The target is a type VII secretion system-associated protein from Nocardia, or possibly one domain of it.

Target sequence: MDQPIPKTVIQQGDWFVLPAPSWNPDGPSATPPPEATVGGWMVEVDGTIGPFEPNPGYLPADDSTPSDPIDAMLRLIAAGEKLGDELVAMICHSVVEIGCGDDDLPLIGAAPDGAPCVVVATAAVQKRTVDVDRWMLMVGSDLPRIVPRGVDIMLNPSGVAPFRLLINTMRGDPATS

Starting minibinder sequence: NILFVFFFLKKGDEKDKKNEVIIYIASDSDDEEEIEEAEKDLEPIIEELKKKGYKYKIKKIKL

The predicted pose of the binder on its target:
């Protein structure tokens, strides 16, 4: 039967590249074009796999298509999966963007219940329609260094699966889910 | 349908120096053949991870 082998992760030089789920390779050596490249992990000479780096040029095909691995996990959590520890670990091993004010410090807004939150976007498309003009790239493991105590993280507030993450979850309590 | 395959990397520590990769296969399908095909596609990547000294696990998540 004429059944293509699905491509889930492709090694391109020093990168493990994540293609879009909708991309159909036209041969076993095909590589995704930039618009079908979700992002990747750089593999260093010593074998260390770096954080996931989203491709700012990637646009998901529609709302049912995750923008990045964190968004995919948020959708699973919204559907009832218990992946809290995995979410924290994935954020810590990913490049994300935090919303900032004019002073280059995190912009603190309010969640719907009035609690103070900063905004974190996990991919470029997640920044659209968010009322933040300045964003700072960082590896997610650095978020506790700059998010004030008592301020939580609002992940992807304009996305399909927004999620409020308590900052203390990232400060070394692995039993919290 | 396979919605997403993604890596979660756990760095080794002083007690267990091997790094670990947890590979998630997230799908809304009950079709075991689609999931087996995704696992087969990952085999070259898994072999490369083993060469670099990683342990690995595969976790399958159904929506």
């Amino acid at each position: 039967m004429d059944q293509p082998i699905p491509k889930t992760v492709i090694q391109q030089g020093d990168w493990f590249v994540l293609p879009a789920p909708s991309w159909n390779p036209d041969g076993p050596s095909a590589t995704p074009p930039p618009e079908a490249t979700v992002g990747g992990w750089m593999v260093e000479v010593d074998g260390t796999i770096g954080p996931f780096e989203p491709n700012p040029g990637y646009l998901p095909a529609d709302d049912s298509t995750p923008s990045d691995p964190i968004d995919a996990m948020l959708r699973l959590i919204a559907a009832g999966e218990k992946l809290g520890d995995e979410l924290v670990a994935m954020i810590c091993h990913s490049v994300v963007e935090i919303g900032c004010g004019d002073d280059d410090l995190p912009l603190i807004g309010a969640a719907p219940d009035g609690a103070p939150c900063v905004v974190v976007a996990t991919a470029a498309v997640q920044k659209r329609t968010v009322d933040v003009d300045r964003w700072m790239l960082m590896v997610g493991s650095d978020l506790p260094r700059i998010v004030p105590r008592g301020v939580d993280i609002m992940l992807n507030p304009s996305g399909v699966a927004p999620f409020r993450l308590l900052i203390n979850t990232m400060r070394g309590d692995p039993a919290t889910s | 349908n396979i919605l997403f395959v993604f890596f979660f990397l756990k760095k080794g520590d002083e007690k267990d120096k091997k790094n670990e990769v947890i590979i998630y296969i997230a799908s809304d399908s009950d079709d075991e053949e689609e999931i087996e095909e995704a696992e087969k596609d990952l085999e070259p990547i898994i072999e490369e991870l083993k060469k670099k000294g990683y342990k690995y696990k595969i976790k399958k998540i159904k929506l």

All structures and binding outcomes here are computed, and none has been measured.

Do the replacements E37Y and L63W undermine the starting design? No, they are predicted to improve it greatly. The starting binder cannot be placed reliably on the target, but this mutant can. Its Trp63, in a loop, rests against the target's Pro66, Ala72, Arg75 and Leu76, while its helical Tyr37 only grazes target Met1 and Ile5. The broad tryptophan ring plausibly helps by covering nonpolar surface, though neither replacement is tested alone. Both are carried forward.

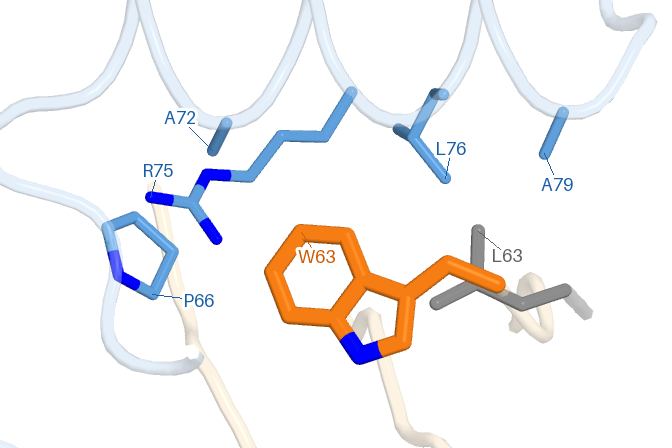
L63W near Pro66, Ala72, Arg75 and Leu76, with the old side chain gray, the new one orange and the target's residues blue. Only one of the repeated predictions is pictured each time, with dashes for its possible hydrogen bonds; only those that persist from model to model count as bonds in the text.

How would you describe the impact of K52R on binding? Strongly negative, most likely. Lys52, on the binder's helix, lies against target Val43 and Gly47, whereas arginine reaches only Val43. The binder's Tyr54 also loses its hydrogen bond to the Gly47 backbone, and its Phe6 leaves target Leu76. The charge is unchanged, so arginine's bulkier tip may fit this loop poorly. Lysine stays.

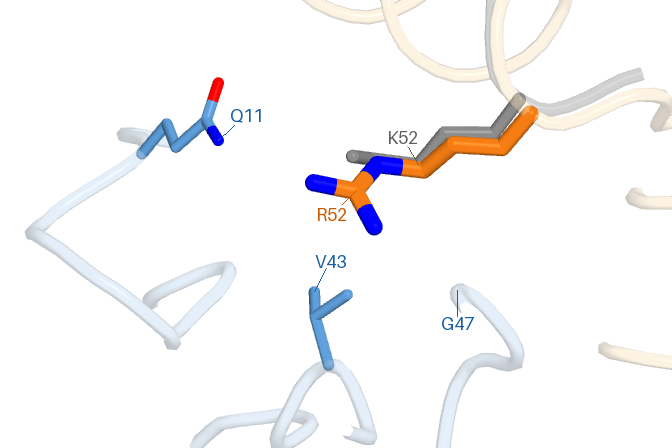
K52R beside the target's Val43 and Gly47.

Were the binder to carry L9K, D41N and L42M, how would it fare against the best design so far? Likely far worse, with no dependable placement on the target. In the unchanged binder, Leu9 meets target His93, Leu42 touches Thr8 and Val9, and Asp41 hydrogen-bonds to Thr8, including its backbone. Adding charge at a nonpolar contact or altering those hydrogen bonds could each do harm, but the effects cannot be separated. All three are dropped.

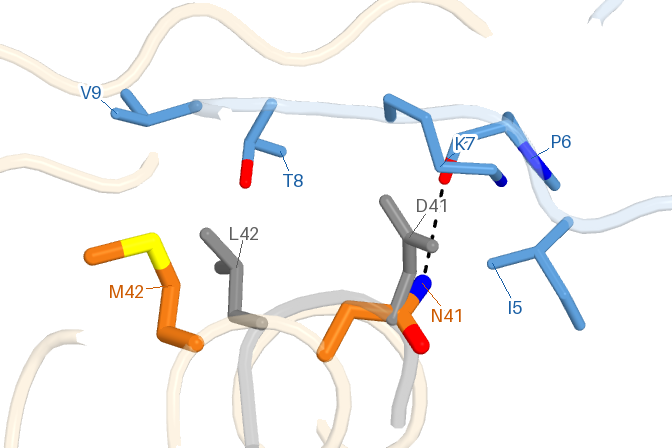
D41N and L42M near the target's Lys7, Thr8 and Val9.

After I45V, Y54Q and K62R, does the binder hold the target more or less avidly? Much less avidly, the prediction suggests. The binder's shorter Val45 keeps target Val9 and Phe16 but loses Gln11. Its Tyr54 hydrogen-bonds to the backbone of target Gly47 and Ile49 and leans on Ile49, whereas glutamine merely brushes Gly47. Arg62, like the lysine before it, scarcely meets the target. Losing the tyrosine is a plausible cause, which new contacts from binder Leu9 and Leu49 to target Ile49 do not offset. None is kept.

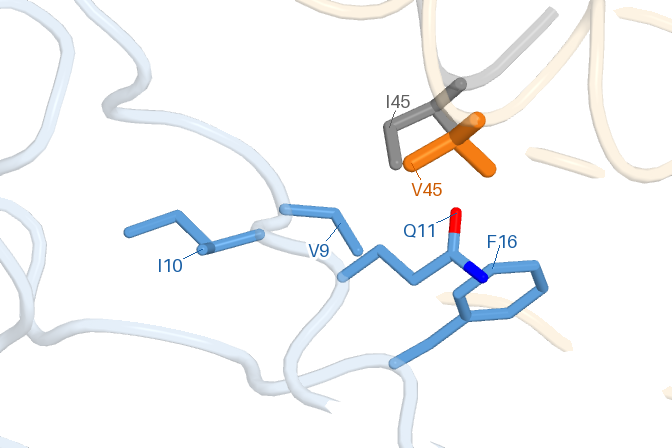
I45V beside the target's Val9, Gln11 and Phe16.

Where does the mutant with Y24L, A26D and I45L stand relative to the best design so far? Far behind in predicted binding, and without a reliable docked position. Before the change, the binder's strand residues Tyr24 and Ala26 touch target Met73 and Leu76 respectively, and its Ile45 meets Val9, Gln11 and Phe16. A charged aspartate beside leucine could be costly, as could reshaping either of the other side chains. The set is discarded.

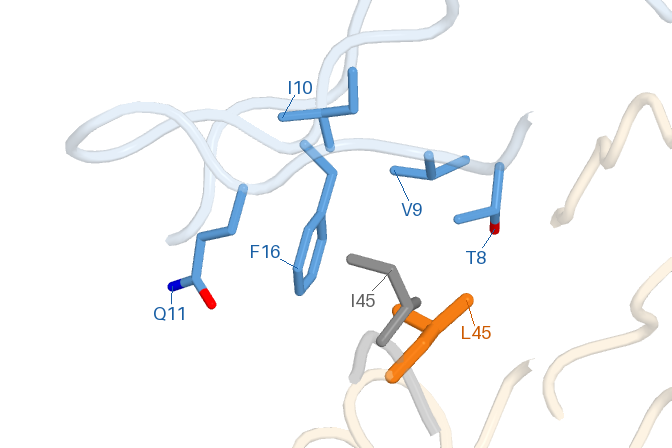
I45L near the target's Val9, Gln11 and Phe16.

Does F8L undermine what the best design so far does well? No, it builds on it, with stronger predicted binding. On the binder's first strand, leucine meets the same target residues as phenylalanine: Glu86, Ala89 and Met90. Binder Phe6 loses target Leu76, so the contacts alone do not explain the gain. A smaller nonpolar side chain may sit more comfortably against this helix. F8L is carried forward.

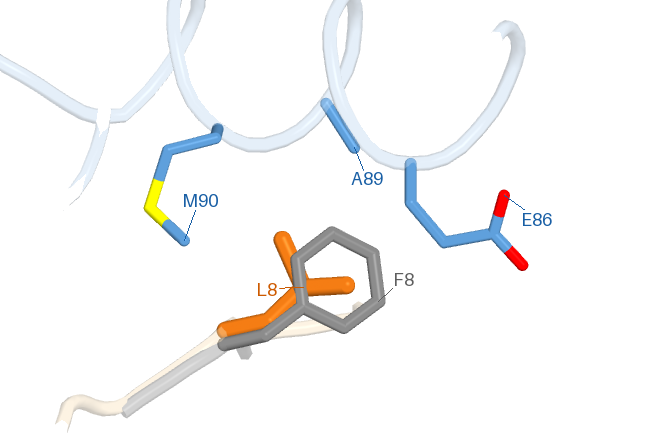
F8L against the target's Glu86, Ala89 and Met90.

What is the impact of Y37S on binding? Negligible, most likely. The binder's Tyr37 only skims target Pro4, while serine settles against Ile5, and binder Ala26 slips off target Leu76. The ring appears dispensable beside the target's N-terminal stretch. With no clear gain, tyrosine remains.

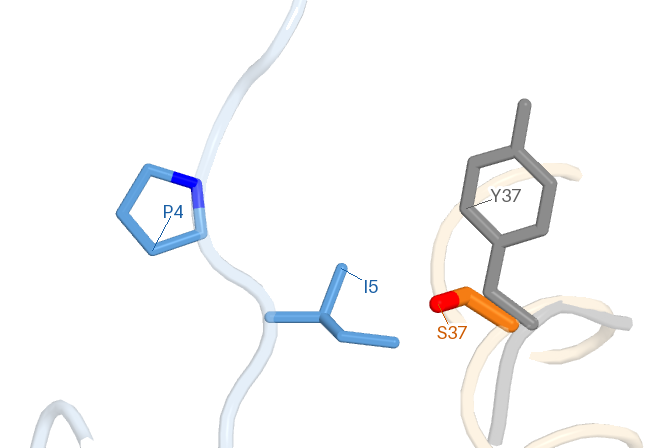
Y37S near the target's Pro4 and Ile5.

Were the binder to carry F6M, how would it fare? Likely on par with the best design so far. Methionine preserves this strand position's contacts with target Pro69, Ala72 and Met90 and adds Met73, while binder Phe4 picks up Pro69. The patch seems to accept either an aromatic or a flexible nonpolar side chain, and extra contacts need not bring a gain. Phe6 is retained.

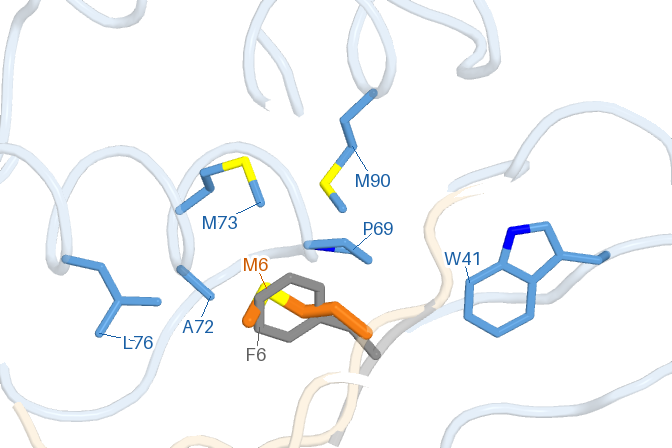
F6M among the target's Pro69, Ala72, Met73 and Met90.

After F4N, does the binder bind more or less avidly? Far less avidly, by prediction. Phe4, on the binder's first strand, nestles among target Leu18, Pro21, Val38, Pro66, Asp68 and Ala72. Asparagine keeps only Pro66, and a new contact between binder Phe6 and target Met73 does not compensate. A small polar side chain presumably leaves this largely hydrophobic pocket unfilled. Phe4 stays.

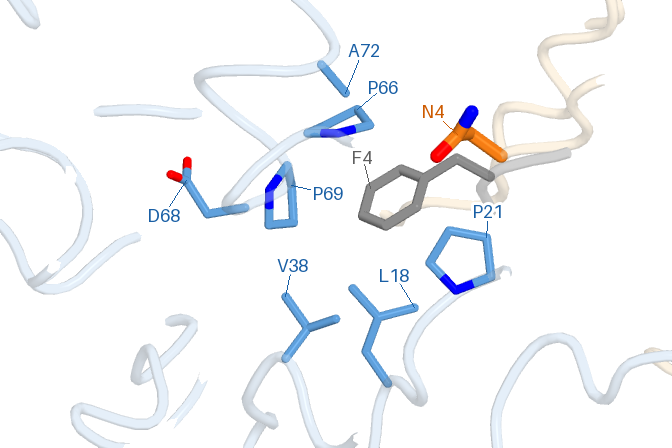
F4N among the target's Leu18, Pro21, Val38, Pro66 and Ala72.

Where does the mutant with L9I, I61Y and W63L stand? Ahead of the best design so far, as modelled. The binder's Ile9 touches target Ile49 and His93, just as leucine does. Its Tyr61, on the third strand, keeps target Leu76 and Glu81 and extends to Leu83. Restoring Leu63 gives up target Ala72, Arg75 and Leu76, leaving Pro66. Elsewhere, binder Ile2 gains target Thr65 and binder Ala26 loses Leu76. Tyrosine's longer reach may help, though its share is not isolated, and Trp63 is evidently unnecessary in this setting. All three are carried forward.

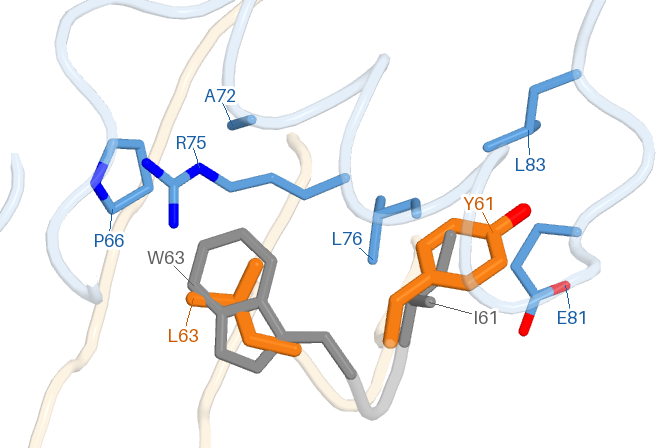
W63L and I61Y near the target's Pro66, Leu76, Glu81 and Leu83.

Do Y37W and A38L undermine the best design so far? Yes, predicted binding falls. Both enlarge residues on the binder's helix that previously made only glancing contact. Trp37 now lies along target Asp2, Gln3 and Ile5, and Leu38 presses on Thr8. However, binder Leu42 loses Thr8 and binder Ile2 loses Pro21, so the added bulk may displace better contacts. Neither is kept.

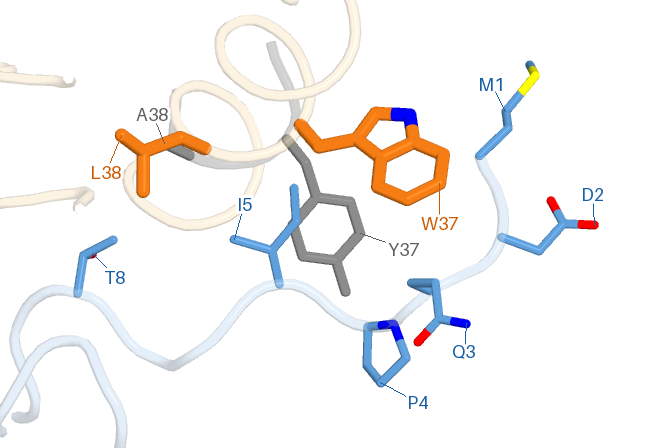
Y37W and A38L beside the target's Asp2, Gln3, Ile5 and Thr8.

How would you describe the effect of L8K with K52R on binding? Negative, most likely. The binder's Lys8 stays near target Glu86 and Met90 but loses Ala89, and its Arg52 again keeps Val43 without Gly47. Any attraction between lysine and Glu86 is not enough to rescue the pair. Since K52R alone was unfavorable earlier, the cost of L8K is uncertain. Both are dropped.

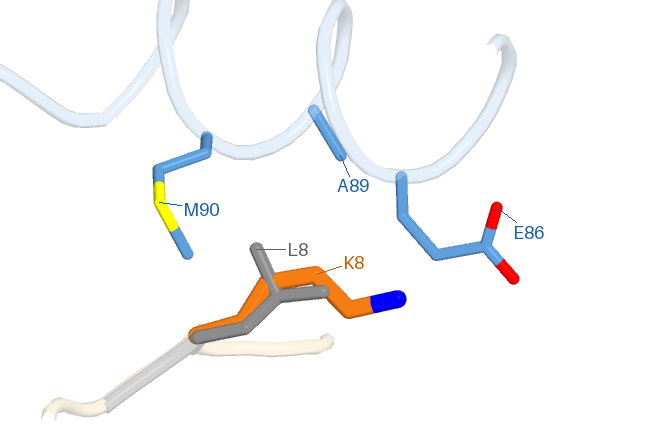
L8K near the target's Glu86, Ala89 and Met90.

Were the binder to carry F4W and Y37F, how would it fare? Likely worse than the best design so far. Its Trp4 keeps most of the pocket contacts but trades target Leu18 for Pro69, and its Leu63 loses Pro66. Phe37 touches target Pro6, where tyrosine grazes Gln3. Given that position 37 tolerated serine, an oversized ring at position 4 is the likelier cause, though unproven. Neither replacement is adopted.

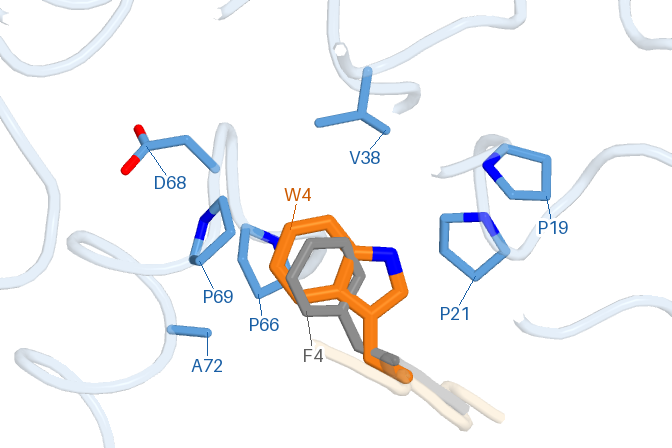
F4W among the target's Pro21, Val38, Pro66, Pro69 and Ala72.

After F4H, D41I and Y54V, is binding more or less avid? Much less, it seems, as the model no longer places the binder with confidence. Histidine puts a more polar ring in place of the pocket-filling Phe4. Nonpolar isoleucine and valine cannot supply the side-chain hydrogen bonds that binder Asp41 and Tyr54 can offer to target Thr8 and to Gly47 and Ile49. Any of these changes could contribute, and all are discarded.

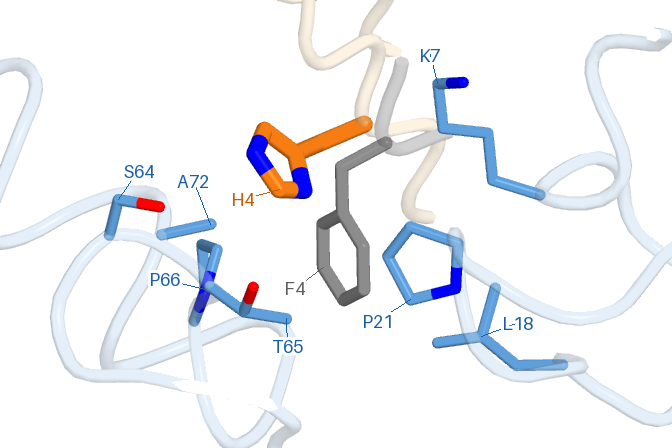
F4H near the target's Leu18, Pro21, Pro66 and Ala72.

Where does the F7E mutant stand relative to the best design so far? Behind it in predicted binding. Phe7, on the binder's first strand, sits against target Val9, Phe16 and Trp41. Glutamate keeps Trp41 and reaches Ile49 but loses Val9 and Phe16, and binder Phe4 loses target Asp68 and Ala72. New contacts from binder Tyr24 and Leu63 do not make up for this. A charge probably suits this hydrophobic cluster poorly, and Phe7 stays.

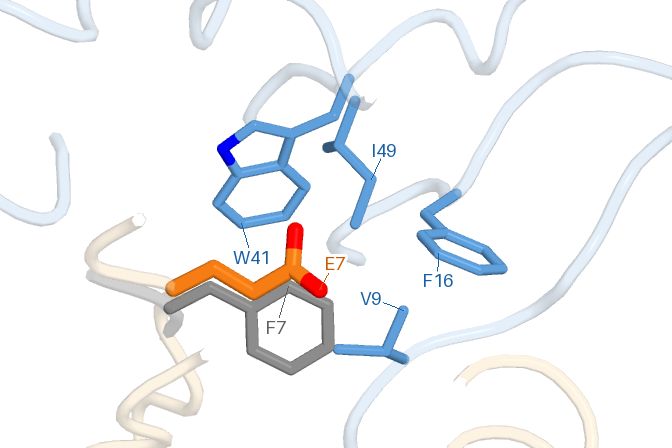
F7E beside the target's Val9, Phe16, Trp41 and Ile49.

Do E33L and L63I undermine the best design so far? No, the mutant is predicted to keep pace. On the binder's helix, Glu33 has no lasting target contact, and leucine only brushes Gln3. Its Ile63 exchanges target Pro66 for Ala72, Arg75 and Leu76, while its Ile2 loses Ser64. Both replaced positions appear tolerant, and neither change is carried forward.

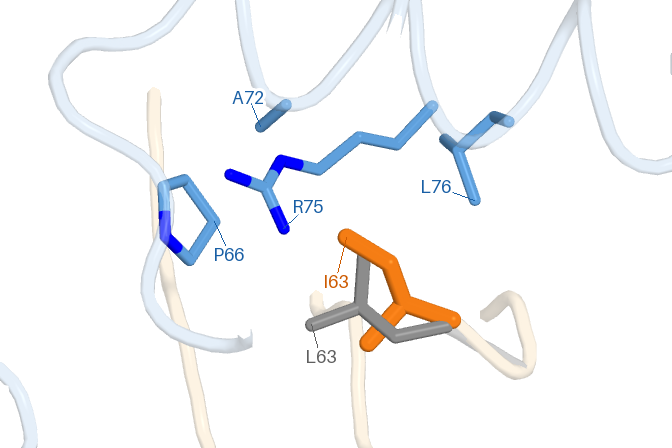
L63I near the target's Pro66, Ala72, Arg75 and Leu76.

The best design overall carries F8L, L9I, E37Y and I61Y, with position 63 back at leucine. It has a confidently modelled interface and is predicted to bind far better than the start.

Final sequence: NILFVFFLIKKGDEKDKKNEVIIYIASDSDDEEEIEYAEKDLEPIIEELKKKGYKYKIKKYKL

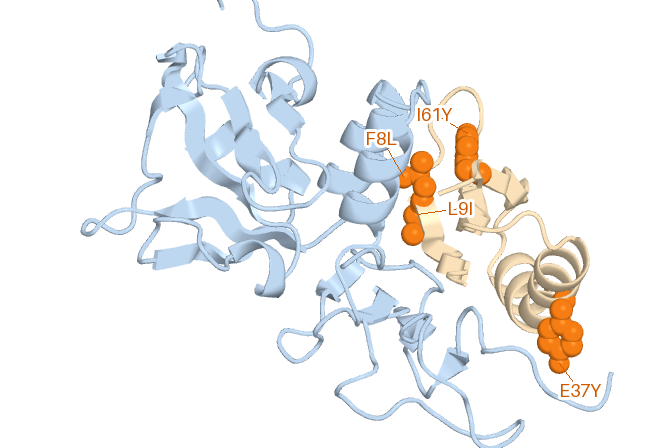
The final complex, with the target pale blue, the binder pale orange and side chains that differ from the start as orange spheres.

Against this target, the predictions favor a hydrophobic first strand on the binder. Phe4 fills the pocket around target Leu18, Pro21 and Val38, and Phe7 meets Val9, Phe16 and Trp41. Binder position 6 accepts phenylalanine or methionine, and position 8 prefers leucine to phenylalanine beside target Ala89 and Met90. The favored design also sets Ile9 against target Ile49 and His93, Tyr24 against Met73, and Tyr61 against Leu76 and Leu83.

Along the binder's helix and following loop, the predictions favor keeping Asp41 hydrogen-bonded to target Thr8, Ile45 against Val9 and Phe16, Lys52 beside Val43 and Gly47, and Tyr54 bonded to the Gly47 and Ile49 backbone. Of these, only Lys52 is tested alone. Binder positions 33, 37 and 63 appear more forgiving. The predictions argue against a small polar residue at 4, a negative charge at 7 and arginine at 52, and more tentatively against tryptophan at 4 or added bulk at 37 and 38 together.